# Side-chain replacements in a minibinder against a TauD/TfdA-like protein

The surface this binder covers is made mostly of loops, with a few helical stretches, and mixes charged, aromatic and small residues. It belongs to a TauD/TfdA-like domain-containing protein from Alphaproteobacteria.

Target sequence: MSITISPYPKALGAEITGVRLSSSCDDELIAAIKSALHEHLVLVFRDQSLEPGEQVAFSERFGKLVVRVSGEFLHPEYPPILILSNRIIDGKAEGATDAYAGSHWHSDLTYAQKPSFGSMLHAIEVAKEGGDTAWANMYAAFAALPEDTKMRIGNLKAIHIRDRRKNPRAGISDTFDRDVNEYYDIKVPDSLHPMVRTHPITGQKSLYVSPRFTVAIDGIDNIEGQRLLDELFEHQKKPEFIYQHKWEVGDLVFWDNSATIHLACGGLKPYDIRKLHRTSIAGSIPY

Starting minibinder, 65 residues: MDIDPSKMDDPEYSKKFIREVNVSDLTDEQLSQGANRLIFLNTKGKIDELSREEFDKFAPLILRR

Computed backbone of the complex, before any changes:
Amino acid sequence: MSITISPYPKALGAEITGVRLSSSCDDELIAAIKSALHEHLVLVFRDQSLEPGEQVAFSERFGKLVVRVSGEFLHPEYPPILILSNRIIDGKAEGATDAYAGSHWHSDLTYAQKPSFGSMLHAIEVAKEGGDTAWANMYAAFAALPEDTKMRIGNLKAIHIRDRRKNPRAGISDTFDRDVNEYYDIKVPDSLHPMVRTHPITGQKSLYVSPRFTVAIDGIDNIEGQRLLDELFEHQKKPEFIYQHKWEVGDLVFWDNSATIHLACGGLKPYDIRKLHRTSIAGSIPY
Amino acid sequence: MDIDPSKMDDPEYSKKFIREVNVSDLTDEQLSQGANRLIFLNTKGKIDELSREEFDKFAPLILRR
């Protein structure tokens, strides 16, 4: 099977053509997709009509899948699928929405000891306008830092917390973020991770902080630490690091969660429906 | 409450909708519109112009991980 890799003229991202994704993709194709992911960080496959079970089986070719601990908004037949949707059915949300969690730049699950390696989103329903997703290249962001900043953060770790209410940058929209431990009677830890992460496969260095989950720098004065985080967060959002994706029905997007941060860009009109299926691939302890 | 299509992108109309509706009277489509209007206000930097009570009308439909 022959694929064509067409990089975007952006800091990351490539469109992959010449393939219909399925559970039966051969090992050579899977290896080619892995190689493209490591190089381009975000892979876009247009017009894929994967059934939920096929998405799960395809995703499993890349590693063990994460099932959300809360159990909320899982696909009823295929629990590794998180349903993202703004539709209401019988007075209840059909799925999770990106409105608050995705409205801040983040890498998925950085509050966990083993954040996810990567995720796939399959677009089931899209709006004509709005609802874009942006990714930023954290290799490029790290490389563009001043040398004294790289040296300063190279041995520092930051604290990642899921609960936005405990984040010094929380606003009113964050006051309804749930303490999932209390709500579901479970334990979701906070985690300490390096501010500069080495990719476990490529060895490349990435800037490993994000506004959504990073709340403090360990081992330095908190006022100084917050100033440094503010500078890094503003740096990460520079347009030269960003690819912004406009969703079309049947898009499957696969990204490297360890080397990127991403944002739900919003801008849906009140009547628009957006629905996606997400699978997430288990990762490792950042170093 | 009827939806005025000419005001779909109007933050003031979205705030008015949220403020005036009784959530228990809304259809699924109107509930979805209210949740989307809350999201819309957030993207416009105007979510803080709602009171907590007003925000609470639709926030449970959209808050999650």

Nothing here is measured experimentally; all structures and binding effects are computational predictions. Each mutant carries one replacement and is compared with the parent, meaning the best design up to that point.

## N36Q

Binder N36, in helix 2, becomes glutamine. The starting design has no reliable placement on the target, so its contacts cannot be assigned. The mutant is predicted to be a weaker hit than the parent and is dropped. Its placement is also uncertain, leaving the cost of the longer amide unexplained.

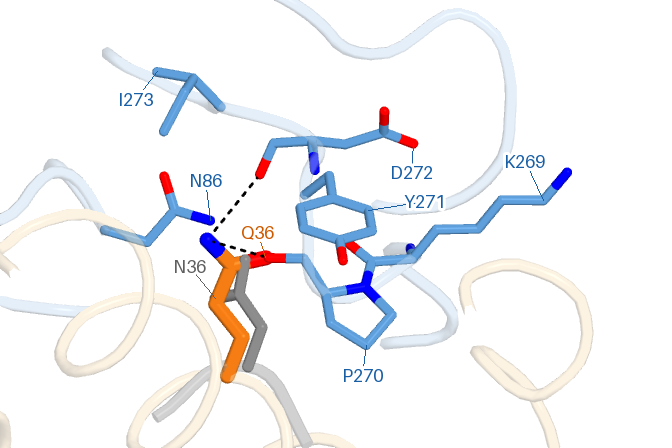
N36Q near target N86, K269, P270 and Y271, with the old side chain gray, the new one orange and target residues blue. Each close-up shows one of several predicted models, with close polar atoms joined by dashes; the text counts only contacts that most of the models share.

## L61T

The binder is altered by L61T in helix 3, where the leucine has no assignable partners. Its predicted grip on the target loosens, and leucine stays. The mutant is not reliably docked either. Threonine offers less nonpolar surface and suits helices less well, and either property might matter.

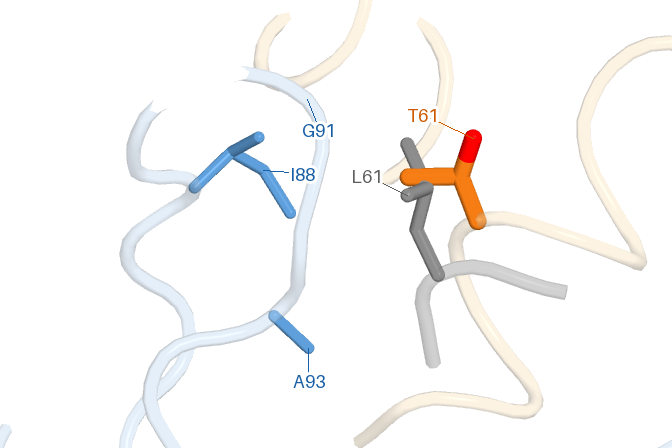
L61T with target I88, G91 and A93.

## S32F

S32F puts a large aromatic ring in place of a small helix 2 hydroxyl whose contacts are unknown. In predicted binding, the mutant is on par with the parent, which is retained. The added bulk does not settle how the binder sits.

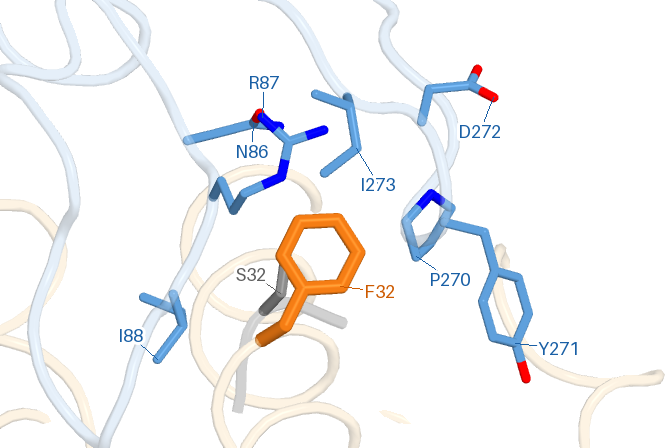
S32F with target N86, R87, I88, P270 and Y271.

## F55Y

F55Y adds a hydroxyl to a binder ring in helix 3, again with no dependable contacts beforehand. The variant shows a predicted affinity loss and is set aside. Docking remains uncertain, so a penalty for burying the hydroxyl is only a possibility.

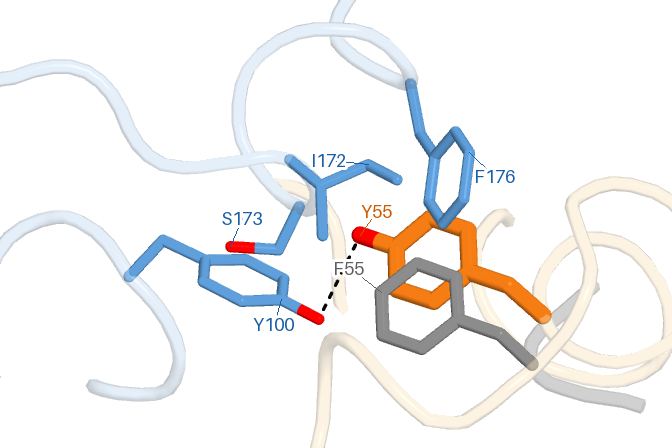
F55Y with target Y100, I172, S173 and F176.

## N42I

Binder N42, a helix 2 amide with undetermined partners, becomes a branched hydrophobic residue. As a result, predicted affinity is neither gained nor lost, and asparagine remains. There is still no trustworthy interface to interpret.

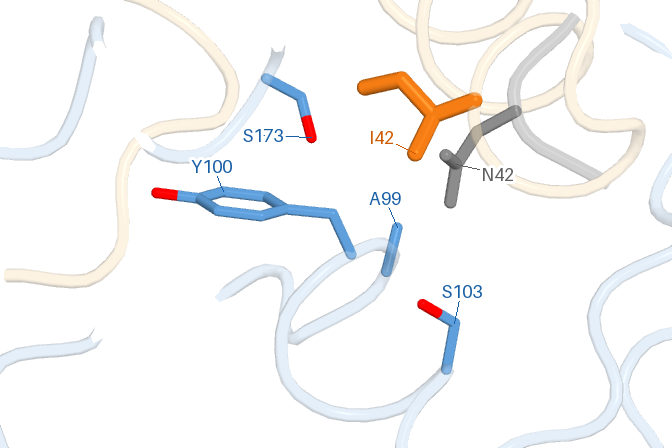
N42I with target A99, Y100, S103 and S173.

## R37G

R37G removes a long, positive side chain from helix 2, where its contacts are undefined. The binder with R37G is a stronger predicted hit and becomes the parent.

The complex now has a credible arrangement, with binder G37 just grazing target P270. Glycine contributes little contact and usually destabilizes helices, so the benefit probably comes from removing an arginine whose bulk or charge hinders the approach to this loop.

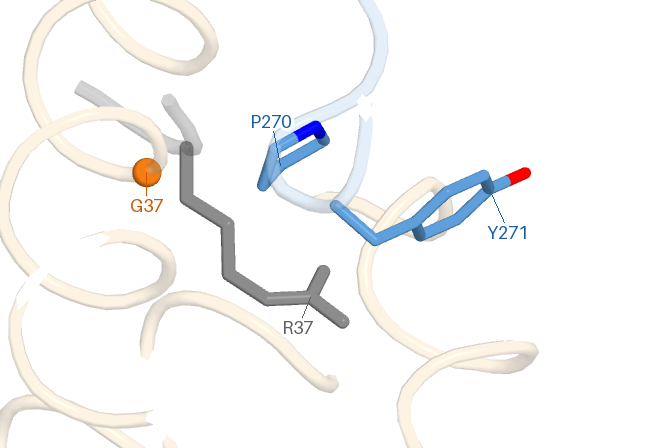
R37G with target P270 and Y271.

## Q33E

Binder Q33, in helix 2, lightly brushes target P270 and Y271. Glutamate keeps its shape but adds a negative charge. The modelled grip is thereby loosened, and the replacement is discarded.

The binder again lacks a dependable placement. A carboxylate may be poorly accommodated beside proline and tyrosine rings, which offer no countercharge.

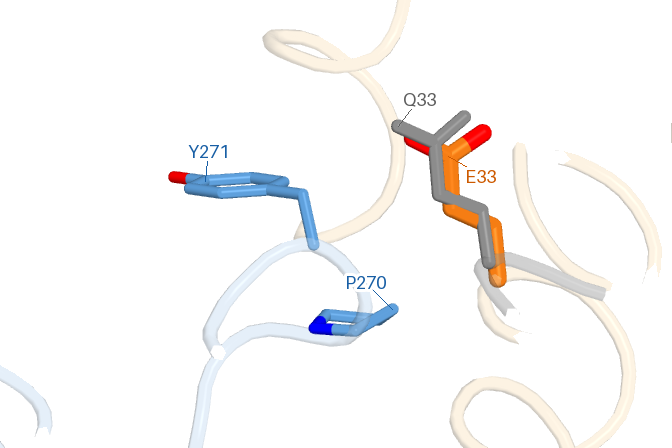
Q33E with target P270 and Y271.

## R64L

Binder R64, in the C-terminal loop, makes a backbone hydrogen bond with target R178 and lies near the similarly charged target R68 and R162. Replacing it with leucine makes the binder far inferior in predicted binding, so arginine stays.

The mutant has no well-defined docking. Any relief of charge repulsion appears to be outweighed, perhaps because the tail needs a flexible, polar residue here.

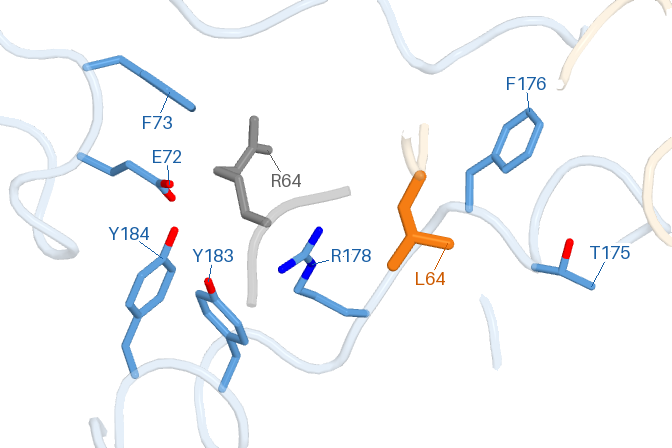
R64L laid onto the parent's pose, with target E72, F73, F176, R178 and Y184.

## F40Y

Binder F40, in helix 2, rests against target P270, and the replacement adds a hydroxyl to its ring. The variant gives a predicted affinity gain and is carried forward alongside R37G.

Y40 still lies against P270, but the binder shifts. Binder D48 gains hydrogen bonds to target S173 and T175, binder R52 meets target R178, and binder R64 is no longer close to target R68 and R162. The gain plausibly reflects this repositioning, since the hydroxyl has no evident bonding partner on the target.

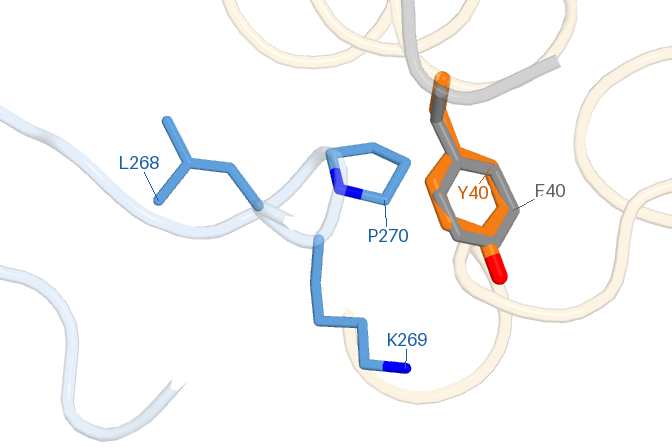
F40Y with target L268, K269 and P270.

## Q33L

Binder Q33, still in only glancing contact with target P270 and Y271, now becomes leucine. As a result, predicted affinity is gained, and L33 joins the parent.

Leucine nestles against target Y271. Elsewhere, binder S32 loses its packing with target I88, and binder D48 loses its hydrogen bonds to target S173 and T175, which suggests these are dispensable. Together with Q33E, the result implies that the tyrosine ring prefers a nonpolar neighbour.

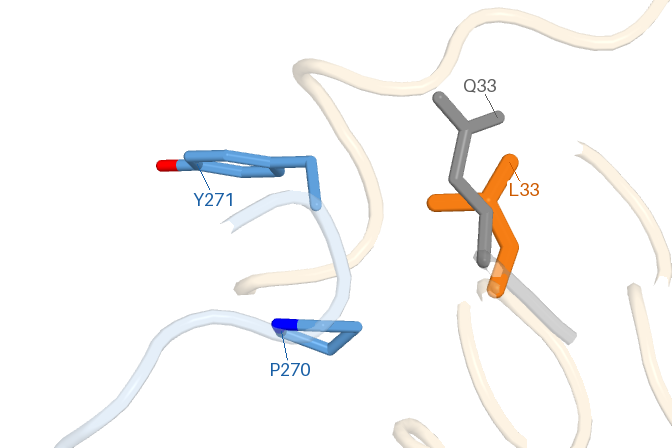
Q33L with target P270 and Y271.

## T43E

Binder T43, in helix 2, sits against target A101 and is replaced by the longer, acidic glutamate. This mutant is predicted to be a stronger hit and takes over as parent.

E43 reaches target G266 and hydrogen-bonds to the backbone of G267. Glycines leave the main chain accessible, which probably suits a carboxylate seeking a donor. The binder's tail may also contribute, as L63 now contacts target R178 and R65 contacts target F73.

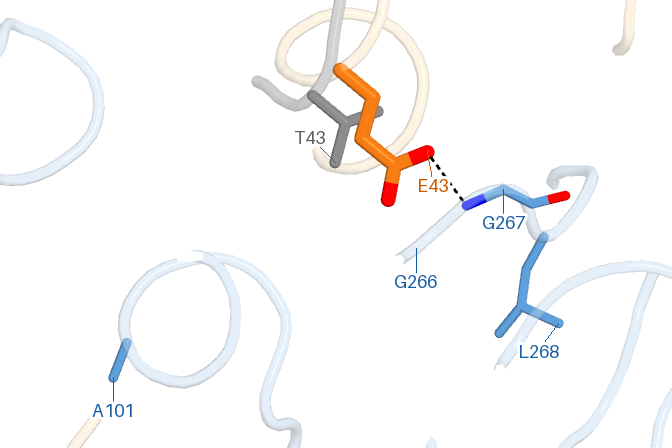
T43E with target A101, G266, G267 and L268.

## R64F

In the current parent, the tail residue R64 leans on target A99. The binder is altered by placing phenylalanine there. Its predicted grip loosens sharply, and the parent stands.

No reliable docking survives. Both an aliphatic and an aromatic replacement fare badly, suggesting a need for arginine's polarity or flexibility, although its contacts do not explain so large an effect.

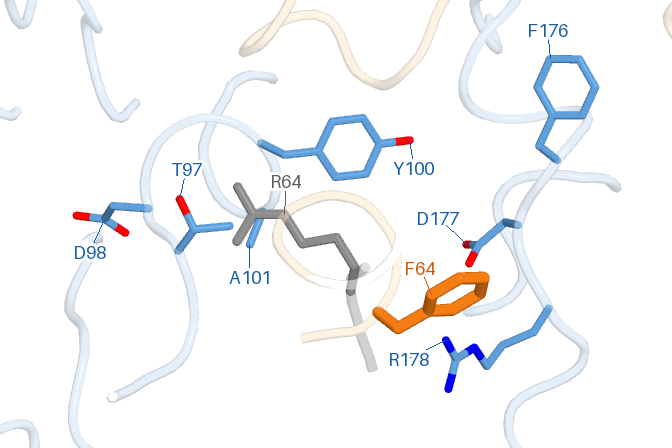
R64F with target D98, Y100, F176 and R178.

## I62T

Binder I62, in helix 3, lies against target Y100 and F176. Threonine keeps the branching but is smaller and polar. In computed binding, I62T leaves the binder far inferior to the parent and is not kept.

The placement becomes uncertain. The likely cause is the loss of a hydrophobic anchor against the aromatic rings, where a hydroxyl would be costly to shield from water.

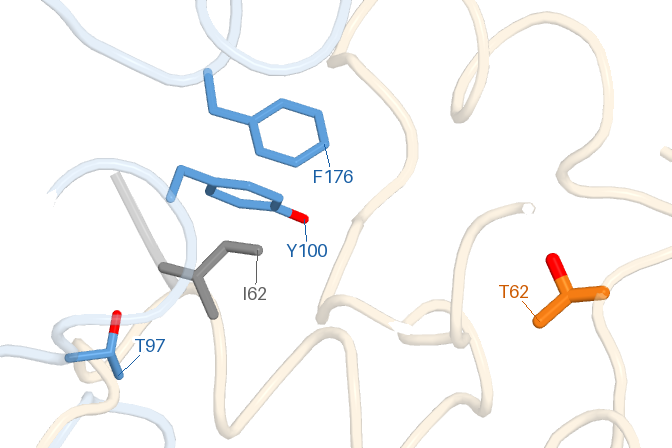
I62T laid onto the parent's pose, with target T97, Y100 and F176.

## D9N

Binder D9, in a loop, touches target K269 and Y271 and hydrogen-bonds to the latter. Asparagine is similar in size but neutral. The variant shows a predicted affinity loss, so aspartate is retained.

N9 touches the same residues but lacks the hydrogen bond. The carboxylate is probably the better acceptor for Y271, and general attraction to the positive K269 may help.

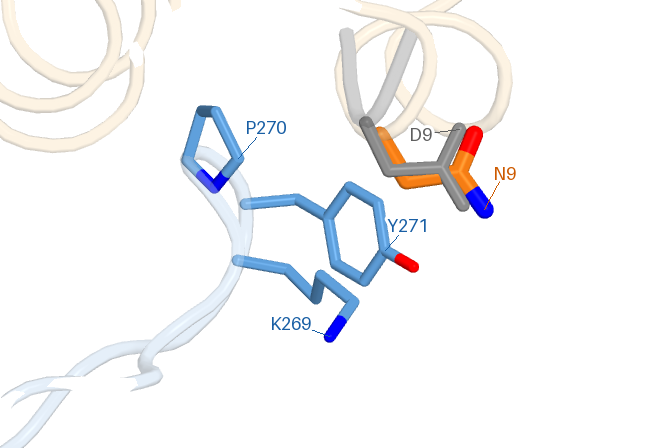
D9N with target K269, P270 and Y271.

## R37G, F40Y, Q33L and T43E together

The best design carries these four replacements. It is predicted to bind far better than the start, with a confidently modelled interface.

Final sequence: MDIDPSKMDDPEYSKKFIREVNVSDLTDEQLSLGANGLIYLNEKGKIDELSREEFDKFAPLILRR

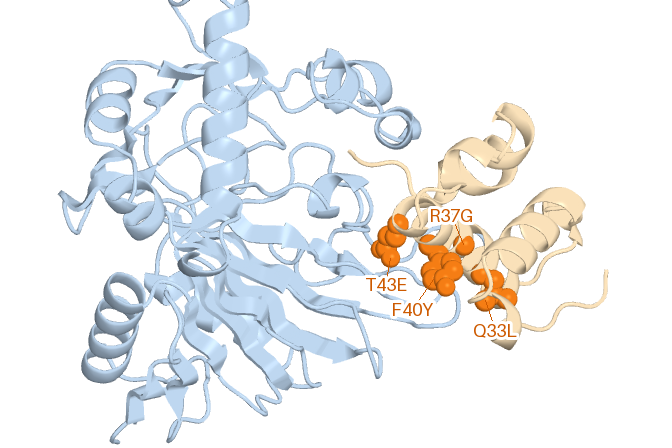
The whole final complex, with the target pale blue, the binder pale orange and the side chains that differ from the start as orange spheres.

## What this target wants

The predictions favor a close fit between binder helix 2 and the target loop from G266 to Y271. That means leucine at 33 against Y271, glycine rather than arginine at 37 beside P270, tyrosine at 40 against K269 and P270, and glutamate at 43 reaching the G267 backbone. Binder D9 supports this patch by bonding to Y271, while binder N36 bonds to the backbones of target N86 and P270.

On helix 3, they favor hydrophobic side chains, most clearly I62 against target Y100 and F176. Binder F55 meets target F176 and binder L61 meets target I88, though their replacements, like N36Q, are compared only in uncertainly docked designs. In the tail, arginine is preferred at 64, and the unvaried R65 forms a salt bridge with target E72.

The predictions argue most strongly against leucine or phenylalanine at binder position 64 and threonine at 62. They also disfavor a negative charge at 33 and neutralizing the one at 9.